Client: The target is a Fic family protein from Pseudomonadota, with this sequence: MPRTQNWIGGSRPGNARFVPPPANAVGPALGDLERYIHHTEHTLPPLVRVALAHAQFETIHPFLDGNGRIGRLLIAMLLEAWEFVPEPLLYVSGYLKKHQRAYYDRLSAIRLDGDWEGWVSFFLEAVEAAADEAQGSIVAIAARIADDRKRVLELGTSTLATLRLFELLPTMPRITIDRAAQLLSVTPPTAAKAIQGLQAADVLRETTGRSRNQSFLYVSYVQLLVD

The starting binder is this nanobody: QVQLVESGGGLVQPGGSLRLSCAASGSDVSDLYLGWYRQAPGEQRESVASMLRDGSAFYADSVKGRFTISRDNAKNTVALQMNSLKPEDTAVYYCHAFEYYDDEDYDYWGQGTQVTVSS

The predicted pose of the binder on its target:
């Protein structure tokens, strides 16, 4: 279908950043987008299709508020639904938010100049950068875990429960005595000793400041996840 | 100081049942990790049942399905219902409470109650 991009073009220069299409055009345009997303035969590569679908959603602008956030969520959902990339560490939405000016300029160039090729190129750069960042994060995470495992093994106070708990932390980085006892199938005193061992190895840190109902976090690991 | 007093031990025939009870004082049982241990002659003390503060229970494989740990917060007691008893369950049974407070672990033990299963 030729383009909902023409509807974005409402008032032009000077005093409008973006004018959404008239309300009566939104329903048909969304129908066209839905058909495109669910189409089973495509001549374009999956990443190009995601780029086009995202830009079309932003062009249609179907909600009064939150279109940018919803449009960026659509990227993650399509990548997962089309099984194109491993989901956990690919964060294209974060790249677009970090480069927000270029992102809006590329979307505007579609509307003003029909520059779909510029948008697809920018989107593919965003995917590449997100993949590179995810790869770097995986390497940093693996290195941290390896260093910490070595420290845990070198402590003379480490028990089997200590080592078993350490190996669970990447999937459960916040832990309590109750939860450790459950996961390890050990008594609470044994779980407490395992946690104390990981504190001595500088792996776990108590985060609540309370005397009871304490919670322990693998701080260095979690920080690598959010960087 | 937490103190624990067991009761309910005795002599029972194979296949019989006993209910052990443990009265706690000095702290609320809801603040403690509760458990039962046993020690047969010539053996090391072993965990039989443990209870987390949310009431979740864990059991040694040798007693799973036959024993049930429970607590009564209003009476400040913990109990062990022992069904389908076997001669190998013969031991001194100890009530245990554990607390992790200010980065220190505290273990509290009762004096024990004898359970004898014999035909």
């Amino acid at each position: 279908m030729p383009r909902t991009q023409n509807w974005i073009g409402g008032s032009r220069p000077g005093n409008a950043r973006f004018v959404p299409p008239p309300a009566n055009a939104v329903g048909p345009a969304l129908g066209d987008l839905e058909r495109y997303i669910h189409h089973t035969e495509h001549t374009l590569p999956p990443l190009v299709r995601v780029a086009l679908a995202h830009a079309q959603f932003e062009t249609i602008h179907p909600f009064l508020d939150g279109n940018g956030r919803i449009g960026r969520l659509l990227i993650a959902m399509l990548l997962e639904a089309w099984e194109f990339v491993p989901e956990p560490l690919l964060y294209v939405s974060g790249y677009l938010k970090k480069h927000q000016r270029a992102y809006y300029d590329r979307l505007s160039a579609i509307r003003l100049d029909g520059d779909w090729e510029g948008w697809v190129s920018f989107f593919l750069e965003a995917v590449e950068a997100a993949a590179d960042e995810a790869q770097g994060s995986i390497v940093a995470i693996a290195a941290r875990i390896a260093d910490d495992r070595k420290r845990v093994l070198e402590l003379g106070t480490s028990t089997l429960a200590t080592l078993r708990l350490f190996e669970l932390l990447p999937t459960m980085p916040r832990i309590t005595i109750d939860r450790a006892a459950q996961l390890l199938s050990v008594t609470p005193p044994t779980a407490a000793k395992a946690i104390q061992g990981l504190q001595a190895a500088d792996v776990l840190r108590e985060t609540t400041g309370r005397s009871r109902n304490q919670s322990f976090l693998y701080v260095s690991y979690v920080q690598l996840l959010v960087d | 100081q937490v103190q624990l007093v067991e009761s309910g031990g005795g002599l029972v025939q194979p296949g019989g049942s006993l209910r052990l009870s443990c009265a706690a004082s000095g702290s609320d049982v809801s603040d403690l990790y509760l458990g039962w241990y046993r020690q047969a002659p010539g053996e090391q003390r072993e965990s039989v049942a443990s209870m987390l503060r949310d009431g979740s229970a864990f059991y040694a494989d040798s007693v799973k399905g036959r024993f049930t740990i429970s607590r009564d917060n209003a009476k400040n007691t913990v109990a062990l219902q022992m069904n389908s008893l076997k001669p190998e369950d013969t031991a001194v049974y100890y009530c245990h409470a554990f607390e992790y407070y200010d980065d220190e672990d505290y273990d509290y033990w009762g004096q024990g109650t004898q359970v004898t299963v014999s035909s």

How does it sit?

Consultant: The complexes here are computer models, so every structure and outcome is predicted rather than measured. Numbering is sequential along each chain, and residues above 119 always belong to the target. Binder Y33 in CDR1, and F98 and Y100 in CDR3, cover a helical patch including target I177, P188, P189 and A192. CDR2 meets target D178 and Q182, while CDR3 also follows the target loop around S211 and R212.

Client: The first candidate has R53->P, H96->F and D102->G. R53 pairs with target D178 and hydrogen-bonds to N213, H96 rests on P189, and D102 hydrogen-bonds to S211.

Consultant: It ranks far worse, with no reliable placement. Proline cannot replace arginine's polar contacts and may distort CDR2, though any of the substitutions could contribute.

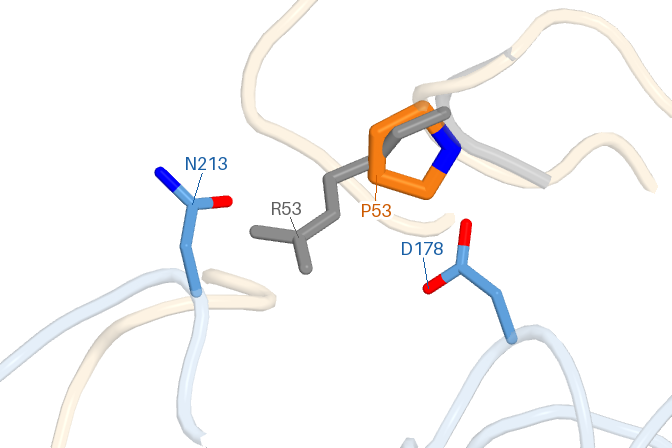
R53->P overlaid on the earlier pose, with the old side chain gray, the new one orange, and target D178 and N213 blue. The close-ups each come from a single predicted structure, whose polar contacts are dashed; the text goes by what most predictions agree on, which may be fewer bonds.

Client: What about L52->T, F98->L and D103->Y? L52 touches target D178 and Q182, F98 covers P188, P189 and A192, and D103 hydrogen-bonds to Q214.

Consultant: This is a much poorer predicted binder, and its pose is uncertain. Aromatic rings stack well against prolines, so losing F98 is one plausible cause.

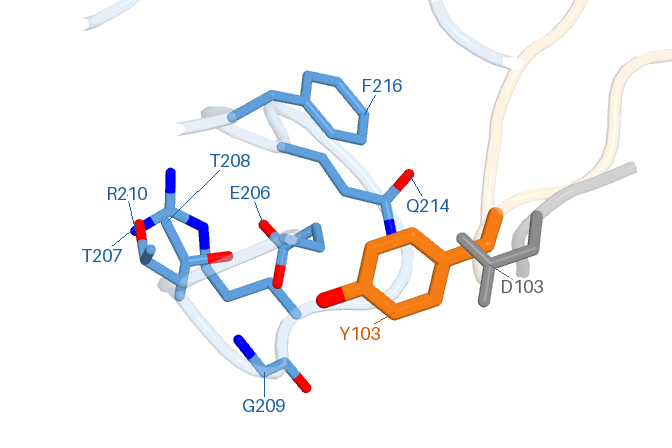
D103->Y overlaid on the earlier pose, near target E206, R210, Q214 and F216.

Client: And H96->Y with F98->I? Both original rings touch target P189.

Consultant: The pair ranks worse and has no dependable pose. Branched isoleucine may cover the prolines poorly, or tyrosine may crowd them.

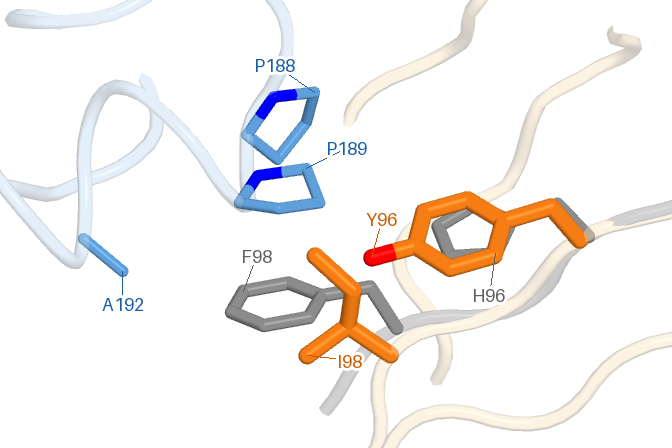
F98->I and H96->Y overlaid on the earlier pose, beside target P188, P189 and A192.

Client: How do F58->R and E99->D fare? F58 in CDR2 lies against target Q182, and E99 forms a salt bridge with R212.

Consultant: They rank better, so this becomes the template, the design that further substitutions build on. R58 meets target S185, and the shorter D99 keeps the bridge. Binder D31 and R53 also settle against R212, and D102 against S211. Closer packing along that loop may help, but neither substitution can be credited alone.

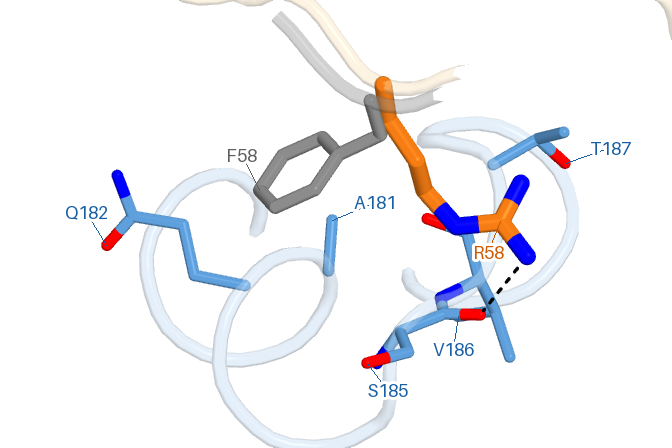
F58->R with target Q182, S185 and V186.

Client: Next come D31->E, L52->N and Y100->A. D31 in CDR1 touches target R212, L52 meets D178 and Q182, and Y100 spans I177, A192 and Q196.

Consultant: They are predicted to diminish binding sharply, leaving no clear pose. Alanine probably leaves bare the partly hydrophobic surface that tyrosine covers.

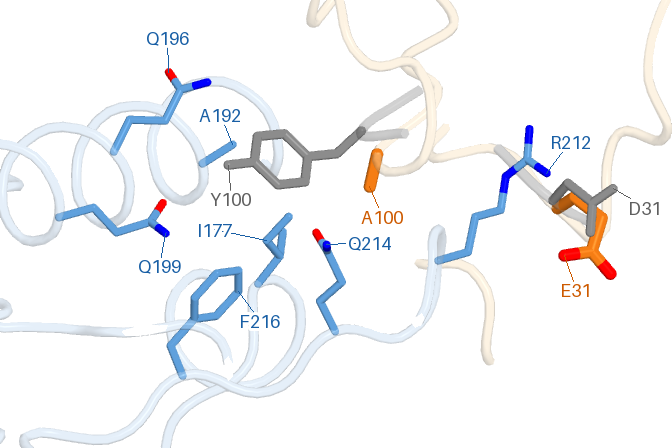
Y100->A and D31->E overlaid on the earlier pose, with target I177, A192, Q196 and R212.

Client: What of Y33->R and Y101->I? Y33 sits against target I177 and P188 and hydrogen-bonds to D178, while Y101 lies along S211 and R212.

Consultant: That candidate is far inferior by the score and cannot be placed reliably. Arginine could in principle pair with D178, but likely replaces the ring's packing poorly. Isoleucine also offers the loop less surface.

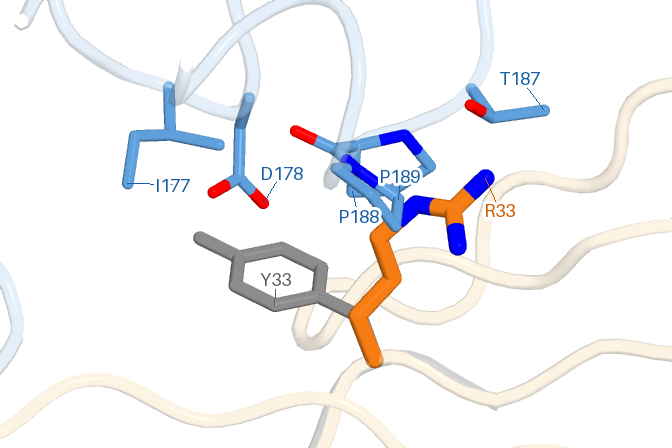
Y33->R overlaid on the earlier pose, near target I177, D178 and P188.

Client: Consider D31->E, R53->Q and D102->I. D31 and R53 touch target R212, R53 also hydrogen-bonds with D178 and N213, and D102 holds S211.

Consultant: The set ranks far worse, and its contacts are uncertain. Glutamine lacks arginine's reach and charge, which may matter beside acidic D178.

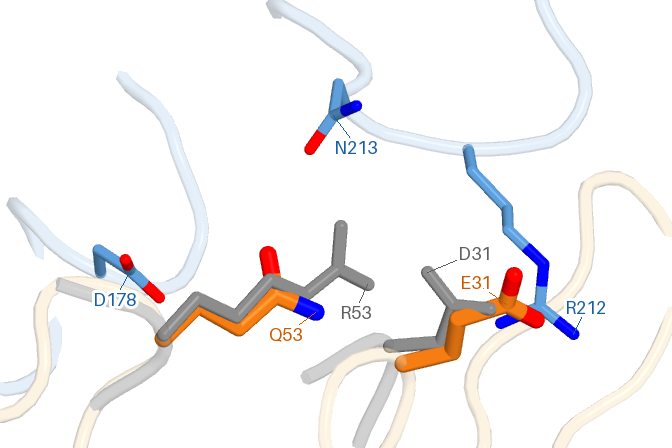
R53->Q and D31->E with target D178, R212 and N213.

Client: And R53->N, D99->R and D105->I? R53 links target D178 and N213, D99 pairs with R212, and D105 only grazes K193 and Q196.

Consultant: Together they are predicted to be very damaging. No trustworthy pose emerges to separate their effects, although shortening residue 53 is again a suspect.

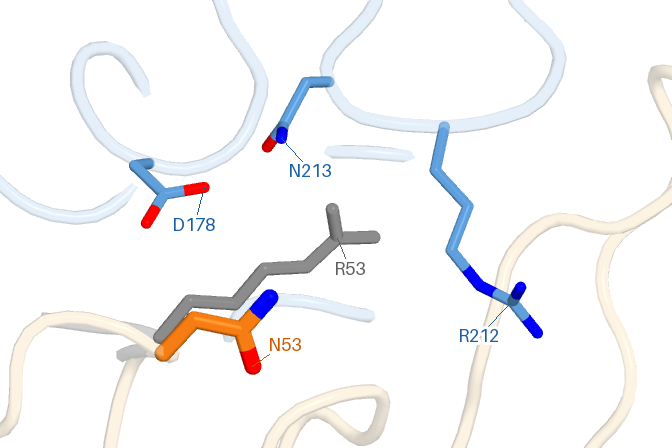
R53->N overlaid on the earlier pose, by target D178, R212 and N213.

Client: Suppose the arginine moves over, with L52->R and R53->T? Both old residues contact target D178, with L52 also on Q182 and R53 on R212 and N213.

Consultant: It is a far poorer predicted binder, without a settled pose. A positive charge next door apparently cannot stand in for the original pair.

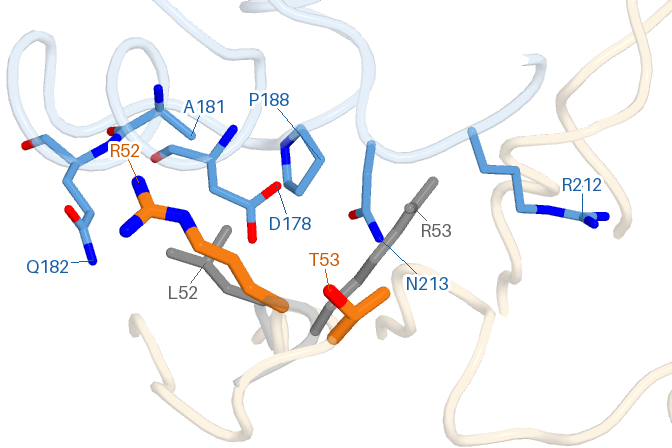
L52->R and R53->T overlaid on the earlier pose, with target D178, Q182 and N213.

Client: How about R53->N with Y100->V? R53 reaches target D178 and N213, and Y100 covers I177, A192 and Q196.

Consultant: This ranks far worse, with its placement in doubt. Both replacements keep some of the old character, polar or hydrophobic, but may be too short to span those residues.

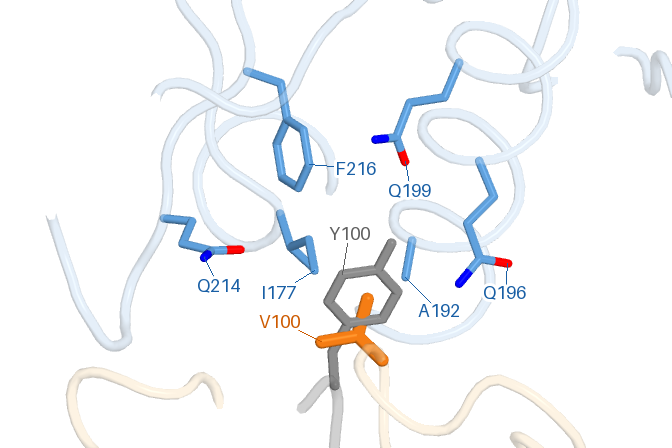
Y100->V with target I177, A192 and Q196.

Client: Another candidate has V29->I, D102->Y and D105->G. V29 in CDR1 has no lasting contact, D102 bonds to target S211 through backbone and side chain, and D105 brushes K193 and Q196.

Consultant: It is superior by the score and becomes the template. Y102 keeps the backbone bond and packing with S211, so the aspartate's own hydrogen bond looks dispensable. I29 and G105 make no consistent contact. Binder D103 gains a backbone hydrogen bond to target Q196, while R53 stops leaning on R212. Glycine may let CDR3 settle differently, though its effect is not isolated.

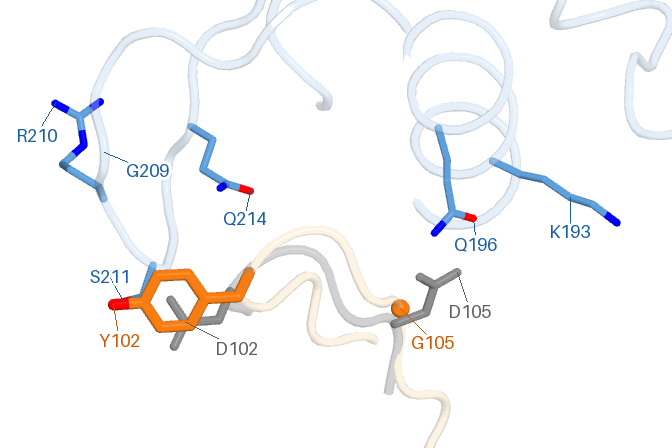
D102->Y and D105->G with target K193, Q196 and S211.

Client: What happens with S50->G and D99->Y? S50 in CDR2 skims target T187 and P188, and D99 bridges to R212.

Consultant: They are predicted to diminish binding greatly, and no convincing pose results. Glycine might loosen the strand supporting CDR2, or the bulky tyrosine might disturb CDR3.

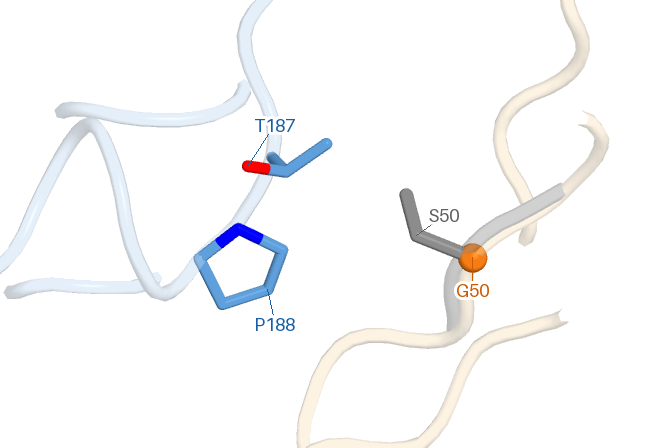
S50->G overlaid on the earlier pose, beside target T187 and P188.

Client: And L52->K with Y100->T? L52 rests on target D178 and Q182, and Y100 on I177 and A192.

Consultant: That ranks far worse, with no credible placement. Threonine probably covers too little of the hydrophobic patch, though lysine may share the blame.

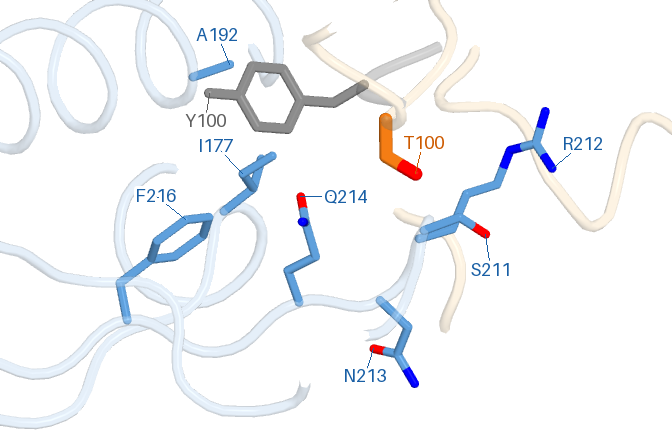
Y100->T overlaid on the earlier pose, near target I177, A192 and Q214.

Client: Take R58->I, D99->R and D103->G. R58 lies on target S185 and V186 and bonds to the S185 backbone, D99 pairs with R212, and D103 has a backbone bond to Q196.

Consultant: These are predicted to be tolerated, ranking about level, so the template stays. I58 contacts target A181 and S185, and G103 keeps the backbone bond. R99 finds no steady partner, and binder D31 leaves R212. The salt bridge thus seems nonessential here, unless the other changes offset its loss.

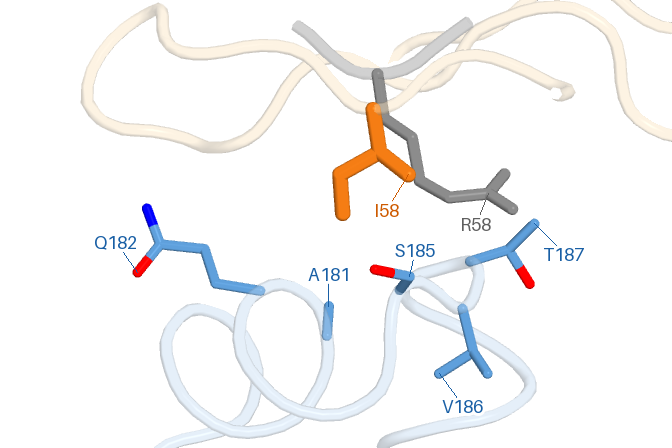
R58->I with target A181, S185 and V186.

Client: What about L52->I and E104->K? L52 meets target D178 and Q182, while E104 in CDR3 scarcely reaches Q196.

Consultant: They are predicted to boost binding, and both enter the template. Each keeps much the same contacts, but binder S50 now rests on target T187, and Y100 hydrogen-bonds to Q196. Isoleucine may subtly reseat CDR2 while keeping it hydrophobic. The contacts reveal no clear role for lysine.

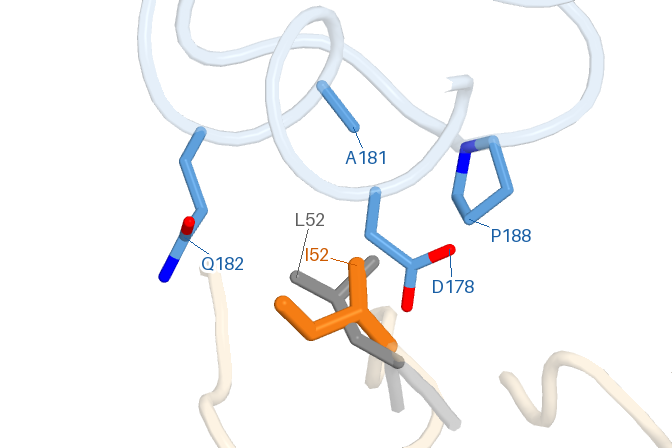
L52->I with target D178, A181 and Q182.

Client: How do Y33->R and F98->E fare? Y33 lies against target I177 and P188 and hydrogen-bonds to D178, while F98 covers P188, P189 and A192.

Consultant: They rank far worse, and the pose is unresolved. Two charged side chains probably suit this largely hydrophobic patch much less than the rings they replace.

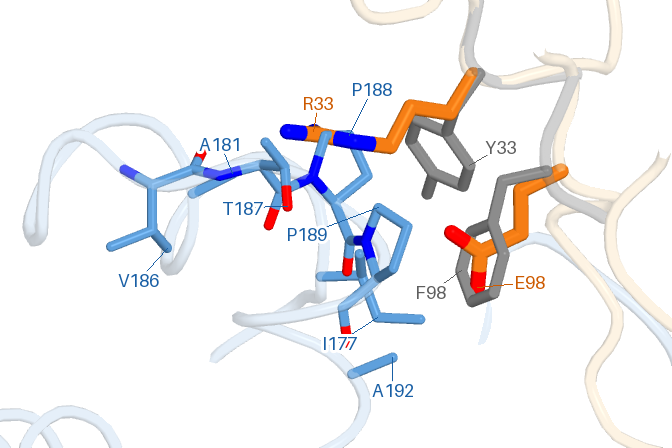
Y33->R and F98->E overlaid on the earlier pose, near target I177, P188, P189 and A192.

Client: And D54->K, R58->L and D107->L? D54 in CDR2 lightly touches target D178 and Q182, R58 lies on S185 and V186, and D107 in CDR3 grazes P189.

Consultant: This is a poorer predicted binder. K54 only brushes D178, L58 shifts to A181, and L107 meets P189. Meanwhile binder H96 loses P189, S50 loses T187, and R53 loses its backbone bond with D178. The new hydrophobic contacts seem not to repay those losses.

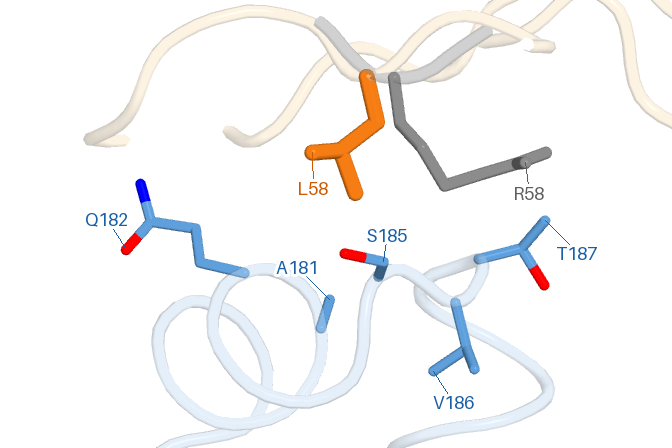
R58->L with target A181, S185 and V186.

Client: Which design is best overall?

Consultant: The template carrying V29->I, L52->I, F58->R, E99->D, D102->Y, E104->K and D105->G. It ranks far better than the start, and its interface is modelled with confidence.

Its sequence is: QVQLVESGGGLVQPGGSLRLSCAASGSDISDLYLGWYRQAPGEQRESVASMIRDGSARYADSVKGRFTISRDNAKNTVALQMNSLKPEDTAVYYCHAFDYYYDKGYDYWGQGTQVTVSS

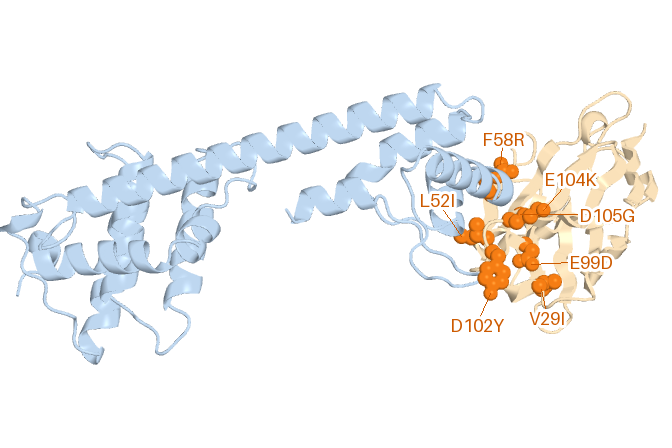
The whole final complex, with the target pale blue, the binder pale orange, and side chains that differ from the start as orange spheres.

Client: So what does this target want from a binder?

Consultant: The predictions favor aromatic rings at binder 33, 98 and 100 over target I177, P188, P189 and A192, with H96 alongside and the tyrosines hydrogen-bonding to D178 and Q196. In CDR2 they favor leucine or isoleucine at 52, and arginine at 53 to reach target D178 and N213. Along the target loop, Y101 supplies packing and residue 102 a backbone bond to S211.

There appears to be more freedom at binder 58, 99 and 102 through 105, although it depends on the accompanying changes. The predictions argue against shrinking or charging the central rings, making 52 polar, or replacing R53. Since every candidate combines substitutions, these preferences for single positions remain inferences.